Interviewer: The target is a PepSY-like domain-containing protein from Apibacter, possibly just one domain of it. Its sequence is: MKKYLFLSVIVALSYSGMRSEMLKISNHLIEQLVTQQNVPGSAQRYIAKNYPEAYDIRWEYKAKEGLYKCEFKVRGEKYKITFTPKGKQVFFKGMISTSQLPAKIKRFIKKYYPDHQIVKSIETRNYNQSFYEIKLGSNIAGKHRSKNLKFNQQGKLMN

The starting design, a 65-residue minibinder, is: MNENLTPSDYSQISELIALLYKVKDAVEESDEAAQAAFAEFLEELESADFPGRDEFIASLREQLQ

Modelled complex:
Amino acid sequence: MKKYLFLSVIVALSYSGMRSEMLKISNHLIEQLVTQQNVPGSAQRYIAKNYPEAYDIRWEYKAKEGLYKCEFKVRGEKYKITFTPKGKQVFFKGMISTSQLPAKIKRFIKKYYPDHQIVKSIETRNYNQSFYEIKLGSNIAGKHRSKNLKFNQQGKLMN
Amino acid sequence: MNENLTPSDYSQISELIALLYKVKDAVEESDEAAQAAFAEFLEELESADFPGRDEFIASLREQLQ
């Protein structure tokens, strides 16, 4: 019975034949399913406001913890944010700007790597504890070098 | 909106969402790829049993008209 029901839907899509219509339907269906998962509205608004270029947005409910995990990309960089049902962030992993780095880390890099520049900074935040993975680059005498450093939020190198 | 979703229901809905993103990717490739990806989504939807599934299917049929 239900197999013939889905067959008629497949046939209808085949007759439409248009990829743009299939894209429109898929976007609408995604919105319906995300709404059905009861993802907190505040969490959805946070993503839309702070990451307007986000794509491949995926939500998952982590039933054992009672939390909503969001994964997405911005310009090829992967982000993960986990929210409580009330919209509080309890986990973050993603690229951050240099201005968001702790001052102690920036001072350490300026002191011990003065010939390098920060190329990429990734923060991992678990509740109130953060660590930072920083990619440094230099161009000395036409030669490019890179170095990866890991710091805790107190500015200590973790290796 | 179904407030009595079990962990299994959330997992089923998340898989359906993932399959729809595969449809969106396939749309950029070809008609054949898009149709195959959407058929995979429909197969998964047919085997699902989350609350509100039948209403979701009815909505899908309405959009195809």

How does it sit?

Designer: Its three helices gather around the target's helical N-terminal region. Helix 1 runs along target residues R19 to Q37 and reaches toward W59. Helix 2 meets F6, V9 and M22, and helix 3 meets I25 to L33. All structures and binding effects here are computed rather than measured.

Interviewer: The first step mutates the binder from L to V at position 20 and R to Y at position 61. L20, in helix 1, rests on target S26, L29 and I30, and R61, in helix 3, on target L5. Does the binder become less sticky?

Designer: Yes, far less in the prediction, with no reliable pose. Valine may be too short for that hydrophobic patch, but either mutation could be responsible.

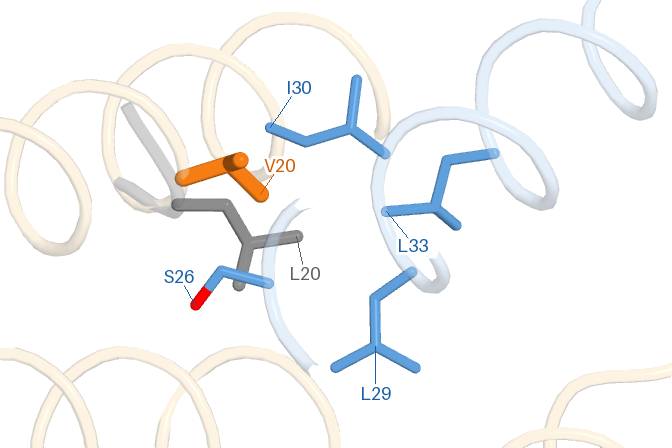
L to V at position 20 near target S26, L29 and I30, with the old side chain gray, the new one orange and target residues blue. In every panel, a dashed line is a polar contact in that particular model; the discussion ignores those that don't recur across predictions.

Interviewer: Next come Y to W at position 10 and R to L at position 53. Y10, in helix 1, touches target Q37 and Y61 and hydrogen-bonds to Q37's backbone. R53, in helix 3, has no lasting contact. What happens to the interaction?

Designer: It is predicted to loosen greatly, leaving the placement uncertain. Tryptophan is bulkier and lacks the hydroxyl, which may matter, though the two effects can't be separated.

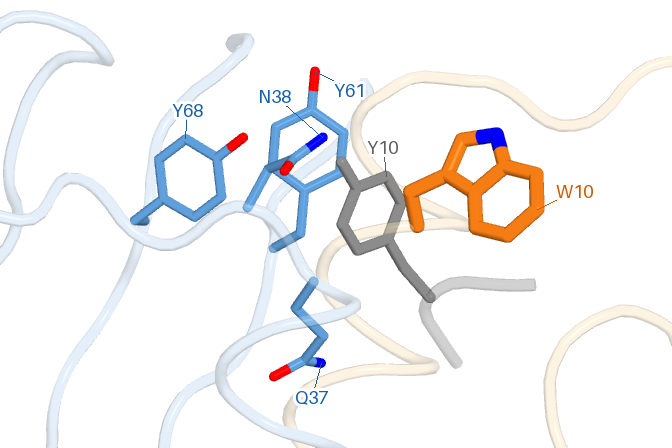
Y to W at position 10, overlaid on the earlier pose near target Q37 and Y61.

Interviewer: Take E to M at position 46 and L to M at position 64. E46, in helix 2, lies against target K2 and F6, and L64, in helix 3, against V9, L13 and I25. Is binding impaired?

Designer: Yes, predicted binding suffers badly, and no clear pose emerges. Losing a negative charge near K2 could hurt, as could replacing a compact leucine with flexible methionine.

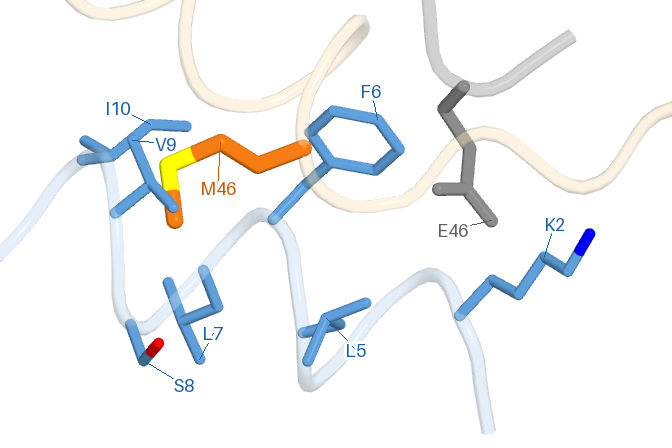
E to M at position 46, overlaid on the earlier pose near target K2 and F6.

Interviewer: With E to R at position 15, a helix 1 site with no regular target contact, is the binder less sticky?

Designer: No, it is modelled as about equally sticky, and the mutation isn't kept. R15 finds no steady partner either. Elsewhere, binder A34 meets target R19, and L42 and L45 meet target L5.

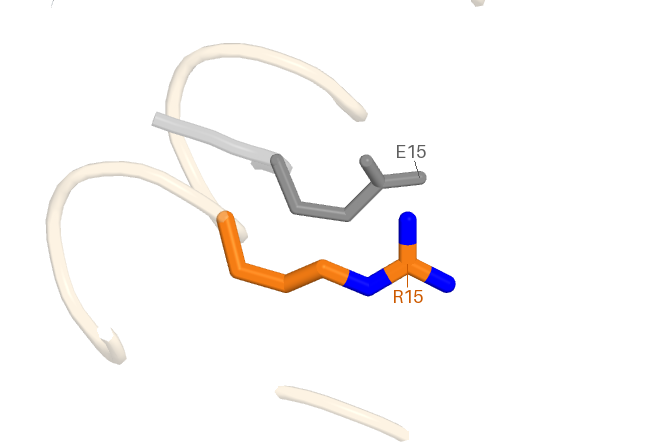
E to R at position 15, with no target residue near enough to draw.

Interviewer: S30, in the loop after helix 1, only grazes target R19. What does S to G at position 30 do?

Designer: It sharply loosens the predicted interaction, with no dependable pose. So faint a contact hardly explains that. Glycine may make the turn between helices too flexible.

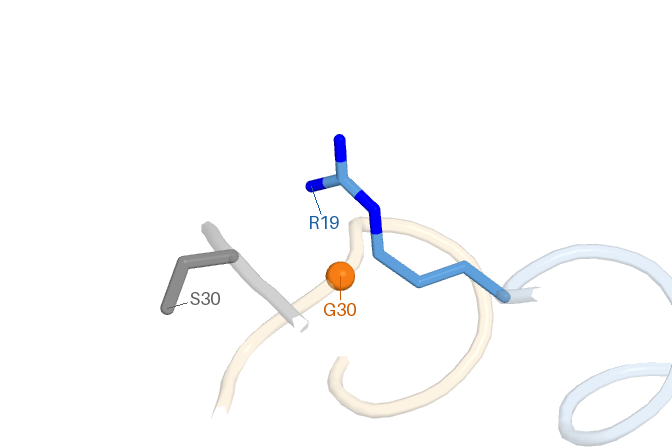
S to G at position 30, overlaid on the earlier pose near target R19.

Interviewer: Do E to Y at position 3 and S to W at position 30 impair binding? These loop residues just brush target N38 and R19, respectively.

Designer: Yes, severely in the prediction, and the binder has no settled position. Large rings may suit these loops poorly, but the contacts don't identify a cause.

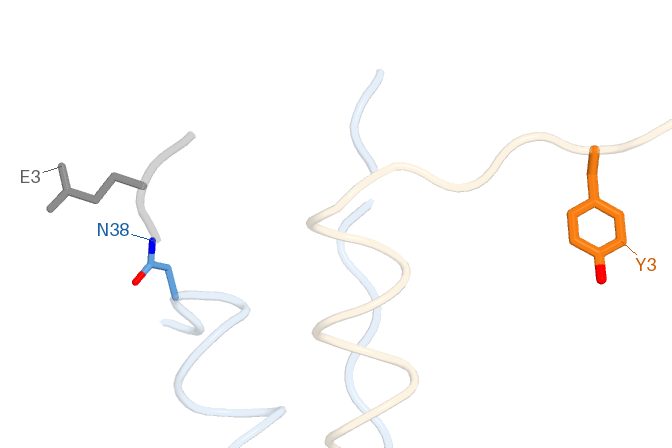
E to Y at position 3, overlaid on the earlier pose near target N38.

Interviewer: Now Y to D at position 10, where tyrosine meets target Q37 and Y61, and G to T at position 52, a loop site skimming target Q36. Less sticky?

Designer: Yes, much less is expected, and the pose is unresolved. Aspartate gives up the ring's packing surface, while threonine may strain a turn that suits glycine. Either could do it.

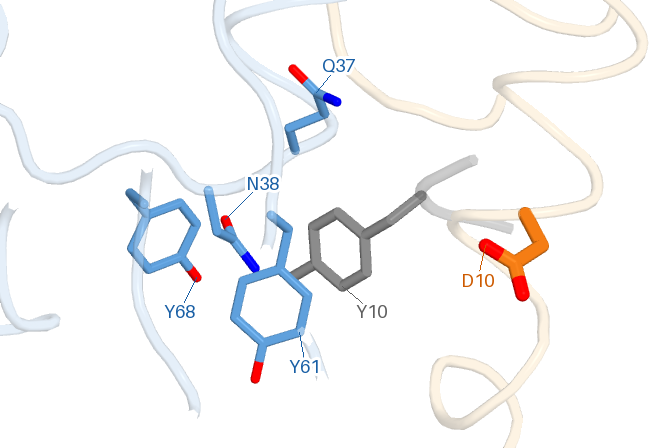
Y to D at position 10, overlaid on the earlier pose near target Q37 and Y61.

Interviewer: Consider I to V at position 13 and V to F at position 27, both in helix 1. I13 touches target L33, Q36 and Q37. V27 lies against target R19 and hydrogen-bonds to it through its backbone. What happens?

Designer: The computed interaction loosens greatly, without a trustworthy pose. Valine might leave a gap, or phenylalanine might crowd R19.

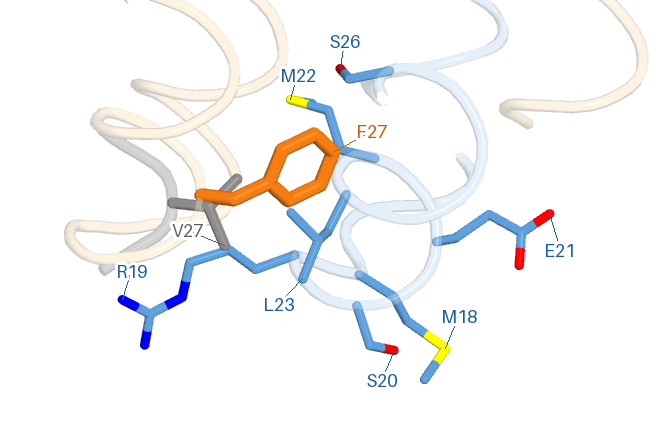
V to F at position 27, overlaid on the earlier pose near target R19, M22 and L23.

Interviewer: K24, in helix 1, leans on target L23 and N27 and hydrogen-bonds to N27. Does K to S at position 24 impair binding?

Designer: Yes, heavily in the model, which can't place the binder reliably. Lysine offers a long carbon chain for packing and an amine for bonding, and serine probably lacks the reach for both jobs.

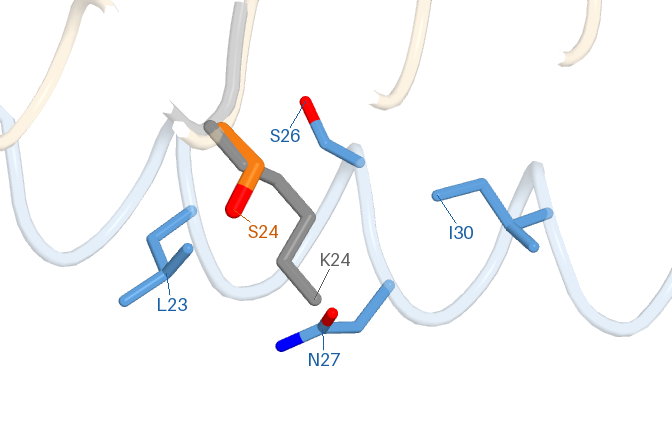
K to S at position 24, overlaid on the earlier pose near target L23 and N27.

Interviewer: With S to N at position 30, that loop site grazing target R19, is the binder less sticky?

Designer: No, predicted stickiness is about equal, so the starting design remains the running best. N30 also just brushes R19. Binder A34 gains contact with R19, and binder L5 leaves target Q36. Serine and asparagine can both cap a helix, which might explain why they work here and glycine fares worse.

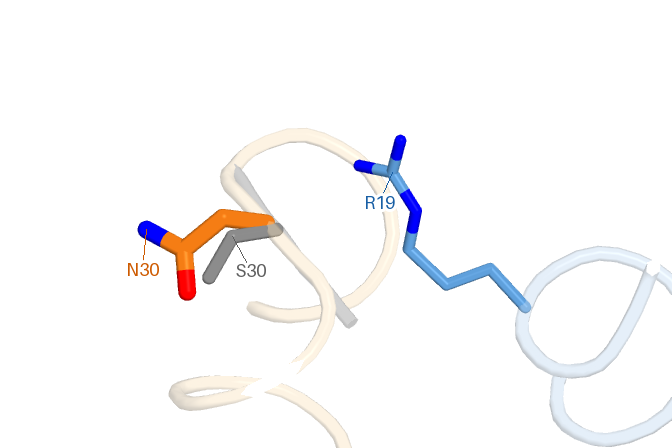
S to N at position 30 near target R19, with the old binder overlaid on the new pose.

Interviewer: L60, in helix 3, sits against target L29. What does L to E at position 60 do?

Designer: The modelled interaction becomes far looser, with no convincing pose. Target L29 is also covered by binder L20, F41 and F56, so glutamate probably puts a charge into a hydrophobic cluster.

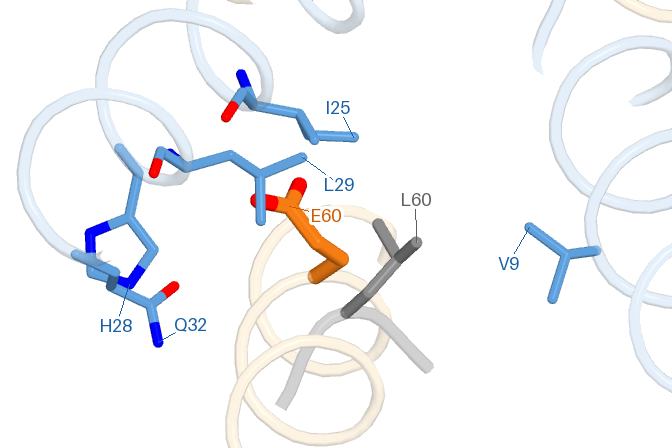
L to E at position 60, overlaid on the earlier pose near target I25, L29 and Q32.

Interviewer: Does Q to L at position 63 impair binding? That helix 3 glutamine touches target H28.

Designer: No, predicted binding is about unchanged, and the mutation isn't carried forward. L63 keeps H28 and adds L29, while binder F38 reaches target I25. But binder L5 loses Q36 and L64 loses L13, so gains and losses may cancel.

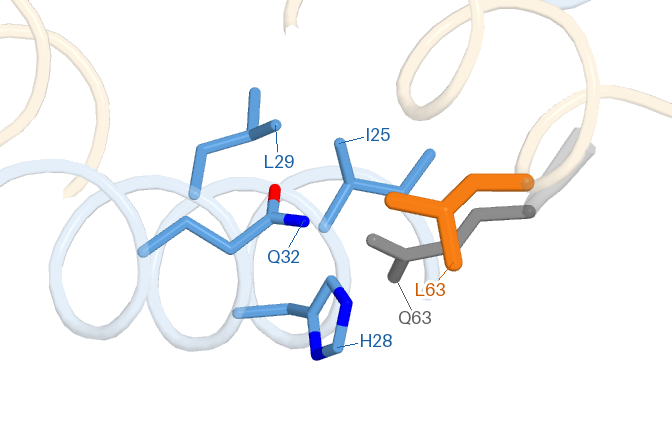
Q to L at position 63 near target H28 and L29.

Interviewer: P51, in the loop before helix 3, hydrogen-bonds through its backbone to target Q36. With P to K at position 51, is the binder less sticky?

Designer: No, it is predicted to be stickier, and this becomes the running best. K51 makes the same backbone bond, so contacts don't explain the gain. Perhaps the loop settles more easily without proline's rigid ring.

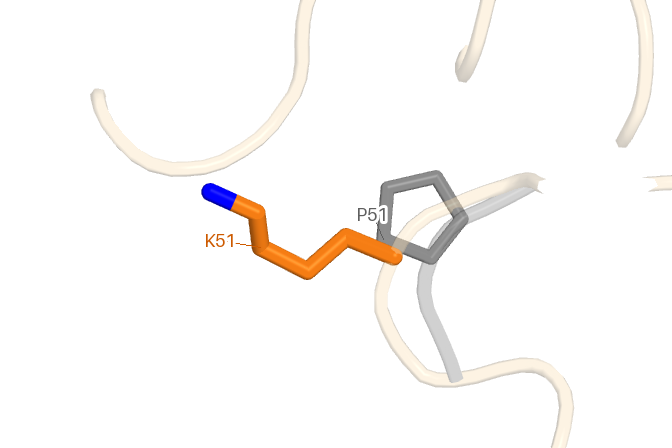
P to K at position 51, with no target residue near enough to draw.

Interviewer: On that design, what about S to G at position 30, which skims target R19, plus D to S at position 49, a loop site with no stable contact?

Designer: The predicted interaction loosens drastically, and the pose is uncertain. Glycine at 30 did that alone earlier, so it is the likelier cause.

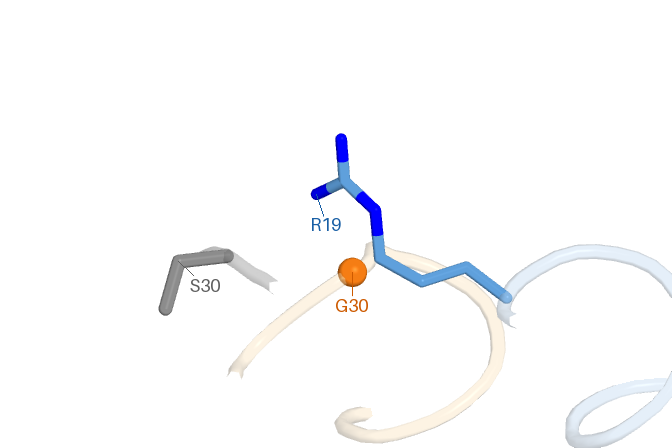
S to G at position 30, overlaid on the running best's pose near target R19.

Interviewer: F56, in helix 3, covers target L29, Q32 and L33. Does F to M at position 56 impair binding?

Designer: Yes, greatly in the prediction, with no firm placement. Methionine is hydrophobic too, but probably can't replace a broad, rigid ring across those leucines.

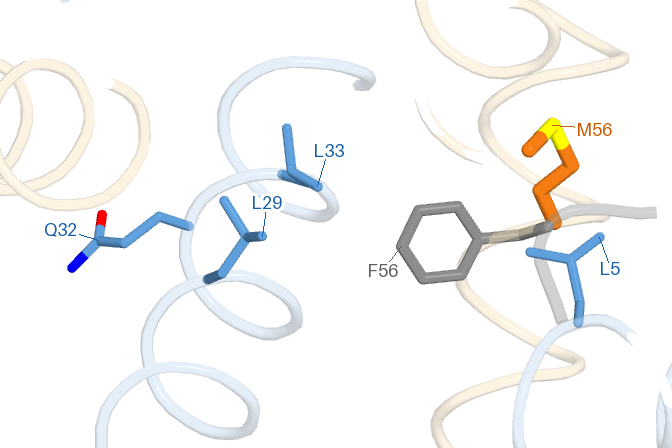
F to M at position 56 near target L29, Q32 and L33.

Interviewer: Next are E to R at position 15 and A to I at position 18. Neither helix 1 residue consistently touches the target. Less sticky?

Designer: No, far stickier in the prediction, and both mutations join K51 in the running best. R15 hydrogen-bonds to the backbone of target P52 and A54, and I18 nestles against A48 and P52. Binder M1 gains target V39, W59 and E60, while Y10 loses Y61, F50 loses Q36 and F56 loses Q32. Helix 1 seems to grip a new patch. Arginine alone changed little in the starting design, so isoleucine may help bring its partners within reach, but no step isolates I18.

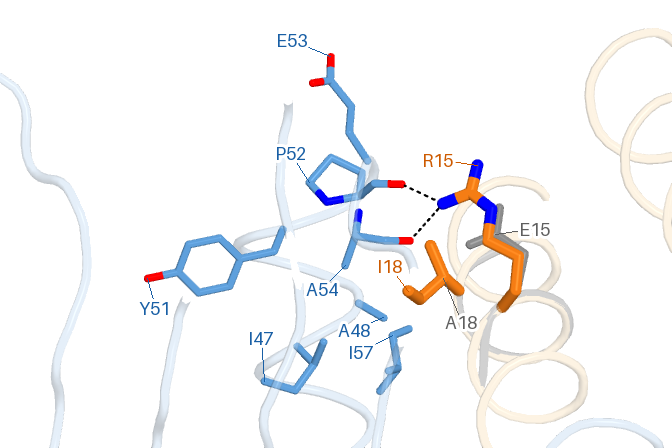
A to I at position 18 and E to R at position 15 near target A48, P52 and A54.

Interviewer: In this background, what does K to S at position 24 do? The lysine still touches target L23 and hydrogen-bonds to N27.

Designer: It greatly loosens the predicted interaction. S24 bonds to target R19 instead, and binder V23 meets M22. Further away, binder M1 loses Y68, and N2 and Y10 lose hydrogen bonds to Q37's backbone. Again, serine seems too short to stand in for lysine.

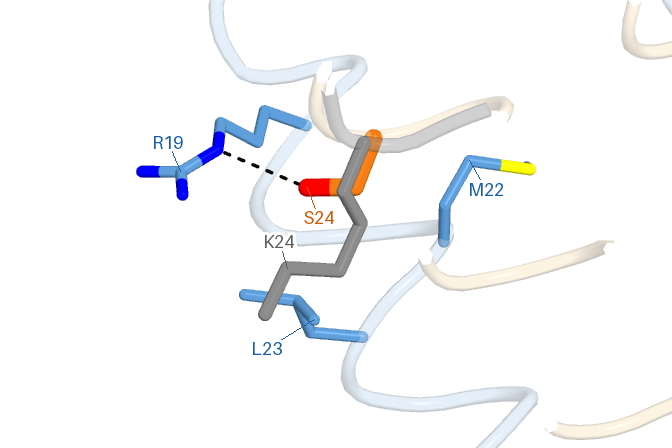
K to S at position 24 near target R19, M22 and L23.

Interviewer: Which design is best overall?

Designer: The one carrying R15, I18 and K51, predicted to bind far better than the start, with a confidently modelled interface: MNENLTPSDYSQISRLIILLYKVKDAVEESDEAAQAAFAEFLEELESADFKGRDEFIASLREQLQ

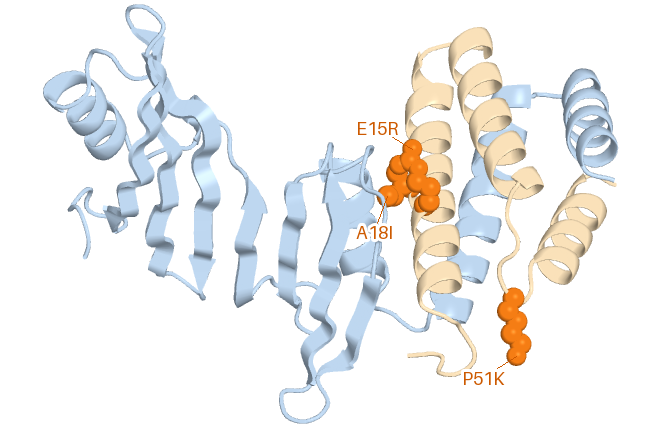
The final complex, with the target pale blue, the binder pale orange and mutated side chains as orange spheres.

Interviewer: What does this target want from a binder?

Designer: The predictions favor hydrophobic cover for target L29 and L33, especially an aromatic ring at binder position 56 and leucine at 60, alongside I13, I17 and L20. Binder F38, L42 and L64 cover the patch around target V9. Among polar contacts, they favor a long hydrogen-bond donor at 24 for target N27, and lysine over proline at 51, whose backbone holds Q36. Arginine at 15 together with isoleucine at 18 engages the target's A48 to A54 stretch. Keeping Y10 against Q37 looks prudent, though it was only changed in pairs. Position 30 suits a small polar side chain. The predictions argue against glycine there, a charge at 60, methionine at 56 and shortening K24 to serine.